# Edits to a nanobody directed at a MoaD/ThiS family protein

The target is an archaeal MoaD/ThiS family protein.

Target sequence: MASEVLRIIAFGPLAEELSARNLQIAYVKGKSIQDYVQQLSVAKWLNMGLTVALNGEVCQLQSIPMPGDEIALLPPVSGG

Starting nanobody sequence: EVQLLESGGGLVQPGGSLRLSCAASGRTFSTRAMGWFRQAPGKGREFVATISWSGGSTYYGDSVKGRFTISRDNSKNTAYLQMNSLRAEDTAVYYCAALRERAGVIYDDNDDNYWGQGTQVTVSS

Predicted structure:
């Protein structure tokens, strides 16, 4: 199982906090998007209205990605 | 403080194979993910493959999955890209990168990343 990573695409102030817009993280069976956000050390956004998407479709923080999925992390916009 | 030198590029026929090498010098090869990116004329840089510092995790771009294999030999400070079933669309300059990796996260576009000078791969009959 050589290709078991997820791609993370971060936007706005979240990308600034991470110092990257494009990241890769190891897939773990049963691990939710919320858990990956905690691993990225940006967990504060979970309580601030973070929107997440899997492969371009908005979903819940408790969603469990499959290997090779793309997770978009969209922090709330203040009026934009 | 990390210098990367790609080798193994060249001219190959469609359906052929090439193996690229990326030799690293400097202190931190074994603590970084290694990656391959490519750039065709007139196009932006495209992600090809990455491998974690331990070698336990690999990821491939959709256009190369199943045809290319990334590997590393930490005892030689070298990363490799085995390219099989080559197509004209694979023609590009291939760049090796030493990518920041922290807490299981690999950073594709971080300022702490190091890049090689590139090696040309041309797939033509």
């Amino acid at each position: 199982m050589a290709s078991e990573v997820l791609r993370i695409i971060a936007f706005g102030p979240l990308a600034e906090e991470l110092s990257a817009r494009n990241l890769q993280i190891a897939y773990v069976k049963g691990k939710s998007i919320q858990d990956y956000v905690q691993q990225l050390s940006v967990a504060k956004w979970l309580n601030m209205g973070l929107t997440v998407a899997l492969n371009g479709e908005v979903c819940q923080l408790q969603s469990i990605p499959m290997p090779g999925d793309e997770i978009a992390l969209l922090p709330p916009v203040s009026g934009g | 403080e990390v210098q990367l030198l790609e080798s193994g590029g060249g001219l190959v026929q469609p359906g052929g194979s090439l193996r690229l090498s990326c030799a690293a010098s400097g202190r931190t090869f074994s603590t970084r993910a290694m990656g391959w990116f490519r750039q065709a004329p007139g196009k932006g840089r495209e992600f090809v493959a990455t491998i974690s510092w331990s070698g336990g995790s690999t990821y491939y771009g959709d256009s190369v999955k199943g045809r290319f294999t990334i590997s590393r030999d930490n005892s030689k400070n070298t990363a490799y890209l085995q390219m099989n079933s080559l197509r004209a669309e694979d023609t590009a300059v291939y760049y090796c990168a030493a990518l920041r990796e922290r807490a299981g996260v690999i950073y594709d576009d971080n300022d702490d990343n190091y890049w090689g000078q590139g090696t040309q791969v041309t797939v033509s009959s």

All structures and changes in binding reported here are computational predictions, not measured results.

## Gly104Ser

In the starting design, which is the first reference, Gly104 of the binder's CDR3 loop lightly touches target Gln24, Ile25, Ala26 and Gln39. With serine here, the variant ranks lower. Ser104 hydrogen-bonds to target Gln39, but the binder shifts and loses two hydrogen bonds, from its Thr50 to target Gln24 and from its Ala103 backbone to Gln39. There may be too little room for a side chain.

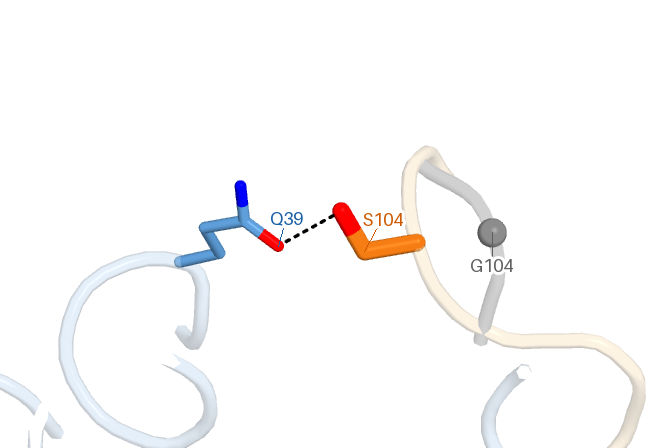
Gly104Ser is shown beside target Gln39, with the old residue in gray, the new side chain in orange and the target in blue. These views use one predicted model apiece and draw its polar contacts as dashes; the text follows the consensus of the predictions, so the two can differ.

## Thr50Leu

Leucine replaces binder Thr50, a CDR2 residue that hydrogen-bonds to target Gln24. Predicted affinity decreases. Leu50 makes no lasting target contact, and in the shifted pose binder Asp62 lies near the like-charged target Glu4. The missing hydroxyl and the added bulk are both plausible causes.

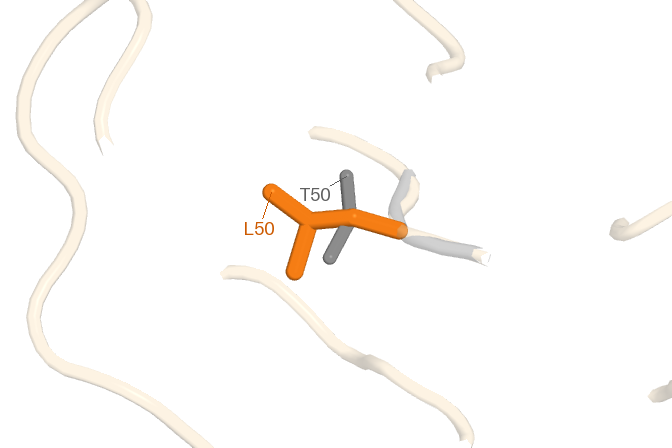
Thr50Leu is shown with the earlier binder overlaid on the new pose and no target residue near enough to draw.

## Ile106Glu and Asn110Ser

In CDR3, binder Ile106 pairs backbone to backbone with target Gln24, and binder Asn110 hydrogen-bonds to the backbone of target Ser19. Changing them to glutamate and serine is strongly disfavored by the calculation. No reliable complex emerges. A charge beside the paired backbones may be costly, or serine may be too short to reach Ser19.

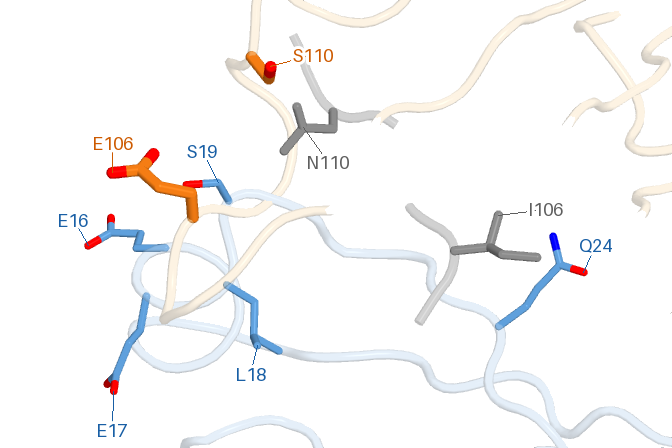
Ile106Glu and Asn110Ser are overlaid on the earlier pose, with target Glu16, Glu17, Leu18, Ser19 and Gln24.

## Gly104Thr and Tyr107Phe

This variant puts threonine at binder Gly104, beside the target strand, and removes the hydroxyl from CDR3 Tyr107, which rests against target Ala20 and Leu23. It ranks far worse, and its placement on the target is uncertain. Crowding by the branched threonine would fit the serine result, although neither edit is isolated.

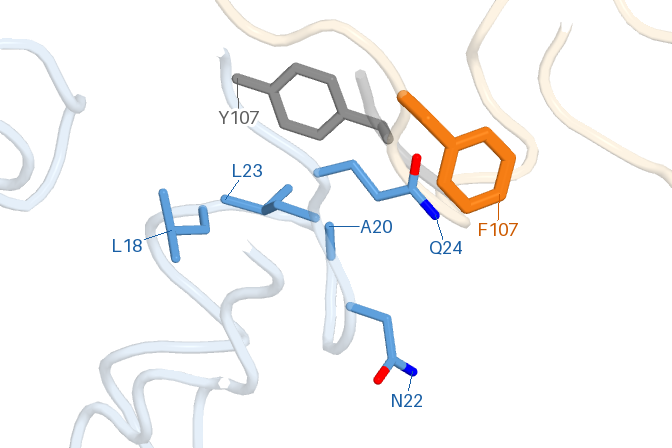
Tyr107Phe is shown among target Leu18, Ala20, Asn22, Leu23 and Gln24.

## Gly104Lys and Val105Trp

Lysine replaces binder Gly104, and tryptophan replaces its neighbor Val105, which sits in a hydrophobic patch formed by target Leu23, Ile25 and Leu40. The predicted effect is strongly negative, with no dependable pose. Two large side chains probably overfill the space where the target's strand meets its helix.

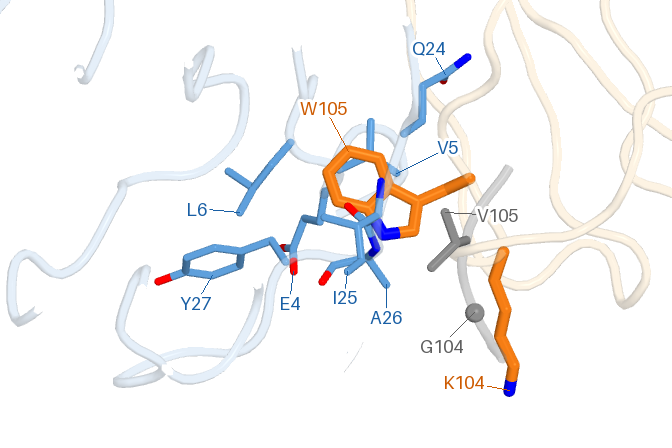
Gly104Lys and Val105Trp are overlaid on the earlier pose, with target Glu4 to Leu6 and Gln24 to Tyr27.

## Tyr59Phe and Tyr107Phe

Two binder tyrosines lose their hydroxyls: Tyr59 in CDR2, which lies against target Val5 and Arg7, and Tyr107, which contacts target Ala20 and Leu23. The variant ranks worse. Phe59 moves to target Ser3 and Ala26, and Phe107 forms a backbone hydrogen bond with target Gln24, while binder Asp108 loses its backbone bond to target Asn22. This suggests that CDR3 slips along the strand, though either edit could be responsible.

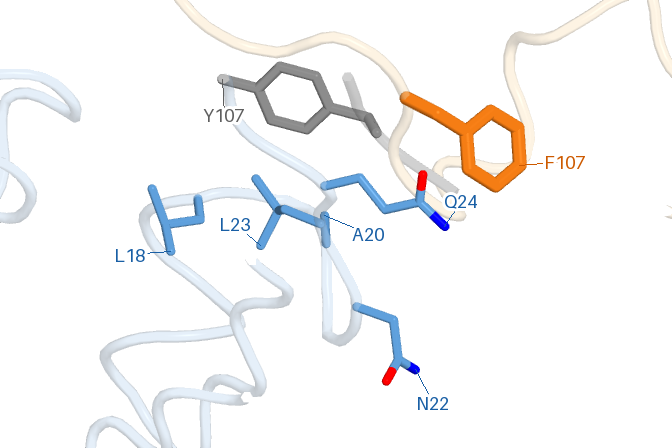
Target Leu18, Ala20, Asn22, Leu23 and Gln24 are drawn around Tyr107Phe.

## Thr58Lys and Asn110Asp

Binder Thr58 in CDR2, which grazes target Ala2, Ser3 and Val5, becomes lysine, and Asn110, the partner of target Ser19, becomes aspartate. Predicted affinity decreases sharply, and the binder cannot be placed with confidence. Aspartate lacks the amide hydrogens of asparagine, so it may be unable to keep the bond to the target backbone. The lysine could also contribute.

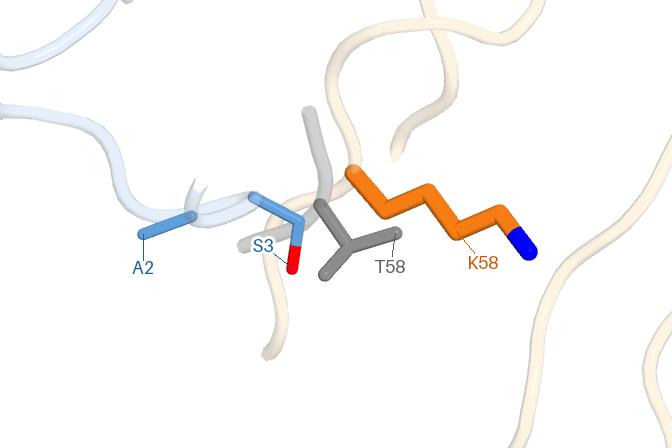
Thr58Lys is shown near target Ala2 and Ser3.

## Gly104Ala

Alanine adds a single methyl group at binder Gly104, next to target Gln24, Ile25, Ala26 and Gln39. The calculation disfavors the edit. Ala104 makes only faint contacts, and the binder shifts, losing the same two hydrogen bonds as with serine. A new salt bridge from binder Lys65 to target Glu4 does not compensate. Glycine's small size or backbone flexibility appears to matter here.

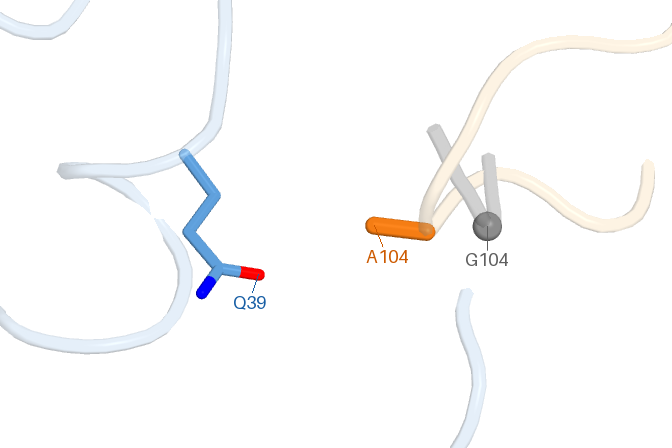
Gly104Ala is shown with target Gln39.

## Thr58Val and Asn110Asp

Valine replaces binder Thr58, at the edge of the target's N-terminal segment, and aspartate again replaces Asn110 opposite target Ser19. The variant ranks far lower and has no well-defined pose. Two very different residues at position 58 give the same outcome, which casts suspicion on the shared Asn110Asp without isolating it.

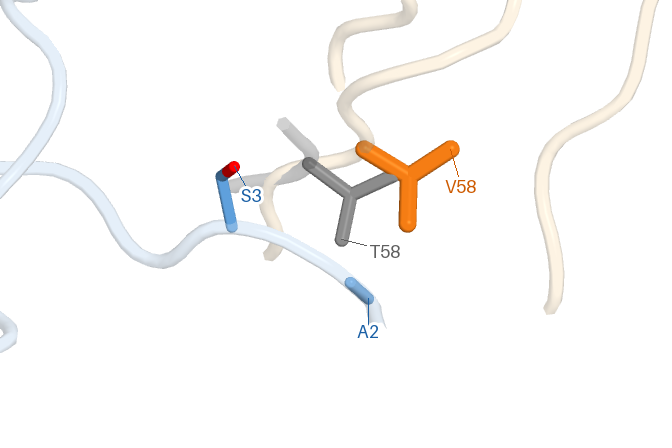
Thr58Val is shown beside target Ala2 and Ser3.

## Thr50Ser and Asp109His

Binder Thr50, bonded to target Gln24, becomes serine, and CDR3 Asp109 becomes histidine. The aspartate nestles against target Ala20, Arg21 and Asn22, hydrogen-bonding to the backbone of the last two and to the Asn22 side chain. A large decrease in predicted affinity follows, with no trustworthy pose. Histidine probably cannot reproduce the bonds of a compact carboxylate, though the serine may share the cost.

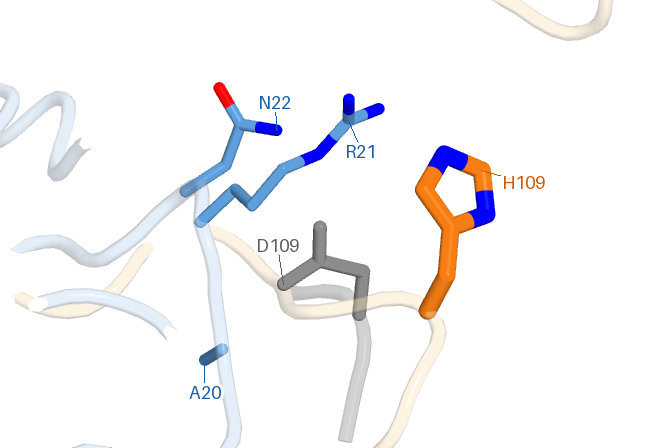
Asp109His is overlaid on the earlier pose, with target Ala20, Arg21 and Asn22.

## Asp108Ile

Binder Asp108 in CDR3 pairs its backbone with target Asn22, contacts Asn22 and Gln24, and hydrogen-bonds to Gln24. With isoleucine, predicted affinity increases, and the variant becomes the reference. Ile108 keeps the backbone pairing, gives up the Gln24 hydrogen bond and extends its packing to target Leu23. Covering this strand with a nonpolar side chain seems to be worth more than the lost bond.

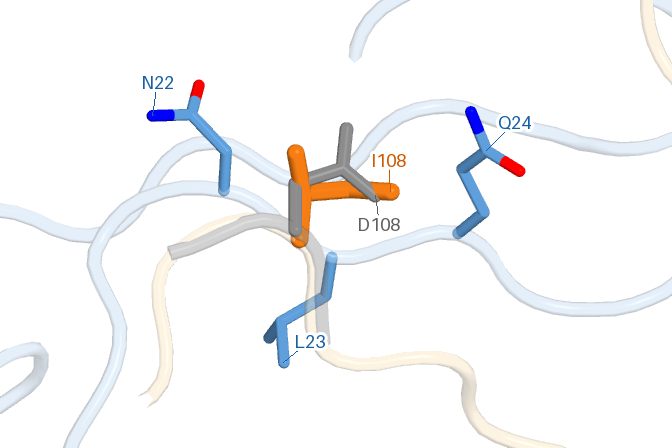
Asp108Ile is shown against target Asn22, Leu23 and Gln24.

## Ala103Asn and Asp111Pro

In CDR3, asparagine replaces Ala103, whose backbone hydrogen-bonds to target Gln39, and proline replaces Asp111, which has no consistent target contact. The variant ranks higher, and both edits enter the reference. Asn103 retains the backbone bond and Pro111 rests on target Ser19, while binder Thr58 loses contact with target Ala2. Proline may help by adding contact, stiffening the loop or removing a charge, but its share is unknown.

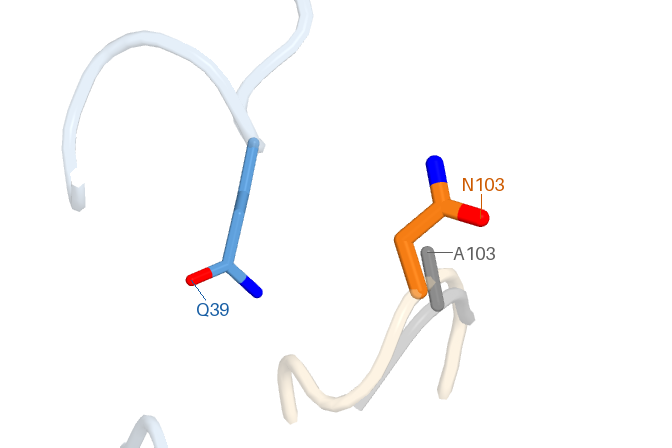
Ala103Asn is shown next to target Gln39.

## Tyr59Trp and Asn103Leu

In the current reference, binder Tyr59 contacts target Val5, Arg7 and Gln24 and hydrogen-bonds to Arg7, while Asn103 holds target Gln39 through its backbone. Changing them to tryptophan and leucine has a negative predicted effect. Leu103 preserves the backbone bond, but Trp59 keeps only the Val5 contact. The larger ring is therefore the likelier cause.

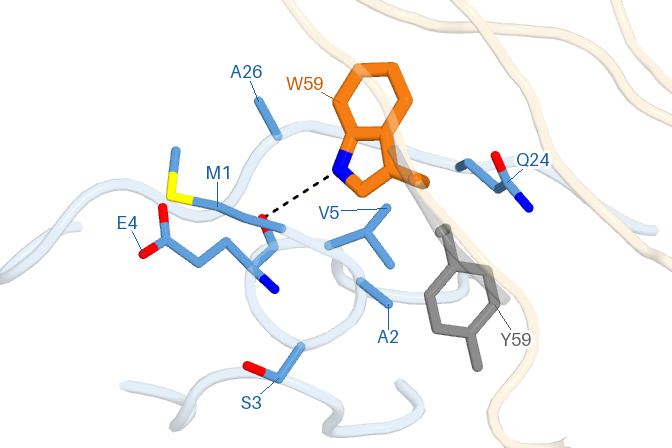
Tyr59Trp is shown with target Met1 to Val5, Gln24 and Ala26.

## Tyr59Gln

Glutamine replaces binder Tyr59, exchanging the ring that spans target Val5, Arg7 and Gln24 for a flexible amide. This variant ranks far worse than the reference. The binder adopts a different pose, in which Gln59 only brushes target Tyr27 and Val28. Together with the phenylalanine and tryptophan variants, this suggests that the site suits both the ring and the hydroxyl of tyrosine.

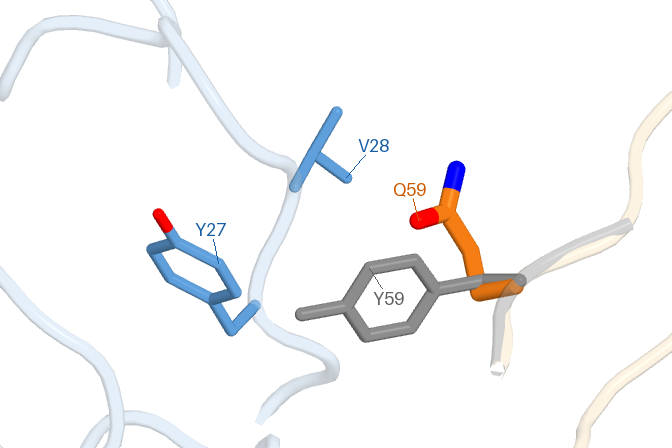
Tyr59Gln is shown near target Tyr27 and Val28, with the earlier binder overlaid on the new pose.

## Ser57Thr and Ile108Trp

Binder Ser57 in CDR2, in faint contact with target Val5 and Ala26, becomes threonine. Binder Ile108, lying over target Asn22, Leu23 and Gln24, becomes tryptophan. The calculation favors the pair, and the variant becomes the reference.

Trp108 keeps the backbone bond to Asn22, packs against target Arg7, Asn22 and Gln24, and hydrogen-bonds to Gln24. Thr57 only grazes Val5. Elsewhere, binder Gly104 gains a backbone bond with target Ala26, and binder Ile106 packs against Gln24. The indole plausibly helps by offering both a broad surface and a hydrogen-bond donor, although neither edit is tested alone.

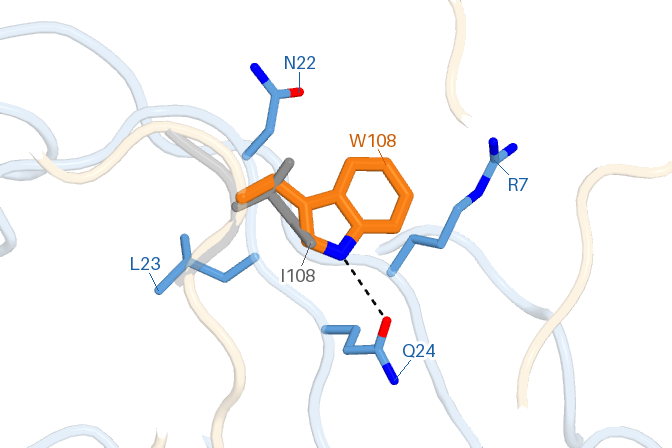
Ile108Trp is shown with target Arg7, Asn22, Leu23 and Gln24.

## Asn110Leu

Leucine, similar in size but nonpolar, replaces binder Asn110, which hydrogen-bonds to the backbone of target Ser19. Predicted affinity decreases greatly, and no reliable pose remains. This single edit suggests that the amide anchors CDR3 to the target loop, consistent with the earlier variants carrying serine or aspartate here.

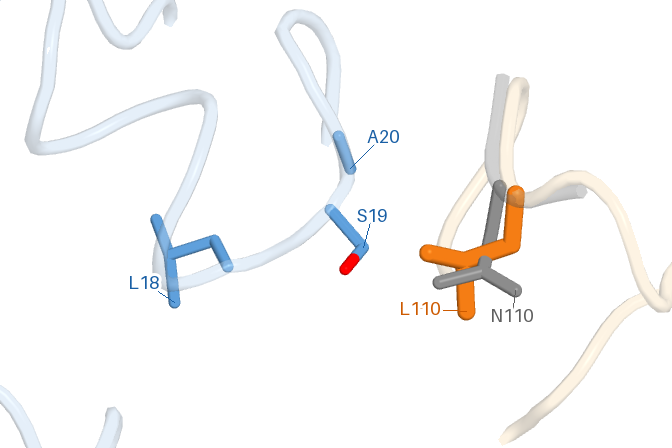
Asn110Leu is shown beside target Leu18, Ser19 and Ala20.

## Thr50Val

Binder Thr50 both touches and hydrogen-bonds to target Gln24, and valine keeps its shape while swapping the hydroxyl for a methyl. The variant ranks much lower. Val50 hardly reaches Gln24, and the backbone bond between binder Gly104 and target Ala26 disappears, although binder Thr57 gains contact with target Ser3. As with leucine, loss of the hydroxyl is a likely cause.

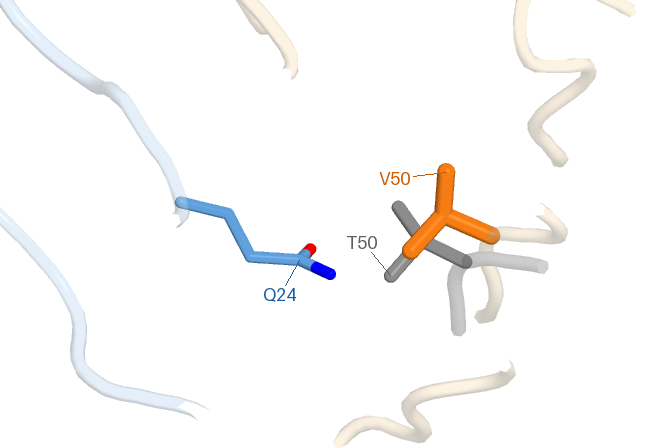
Thr50Val is shown with target Gln24.

## The resulting design and what the target favors

The best design is the variant that introduces Ser57Thr and Ile108Trp. Relative to the start, it carries Ser57Thr, Ala103Asn, Asp108Trp and Asp111Pro and ranks far better, with a confidently predicted interface.

Final sequence: EVQLLESGGGLVQPGGSLRLSCAASGRTFSTRAMGWFRQAPGKGREFVATISWSGGTTYYGDSVKGRFTISRDNSKNTAYLQMNSLRAEDTAVYYCAALRERNGVIYWDNPDNYWGQGTQVTVSS

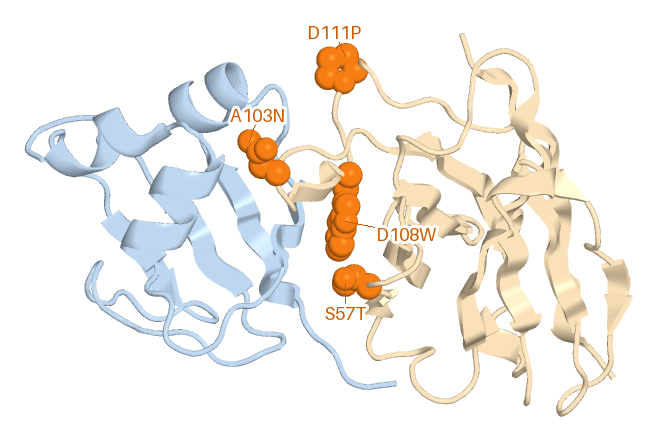
The whole final complex is shown with the target in pale blue, the binder in pale orange and the side chains that differ from the start as orange spheres.

The predictions favor a CDR3 that runs along the target strand, with the backbones of binder residues 104, 106 and 108 bonded to target Ala26, Gln24 and Asn22. They prefer glycine at 104 and a bulky, largely nonpolar side chain at 108, with tryptophan in the best design. Binder Val105 and Tyr107 cover the hydrophobic surface around target Leu23, and the backbone of residue 103 holds target Gln39.

At the target loop from Ser19 to Arg21, the favored design uses binder Asp109 and Asn110 for hydrogen bonds and Pro111 for packing. In CDR2, it keeps the Thr50 hydroxyl for target Gln24 and the Tyr59 ring over target Val5 and Arg7.

The calculation disfavors adding a side chain at binder position 104, placing aliphatic residues at 50 or 110, and replacing Tyr59. Tryptophan at 105, glutamate at 106, phenylalanine at 107 and histidine at 109 also warrant caution, although they appear only alongside other edits.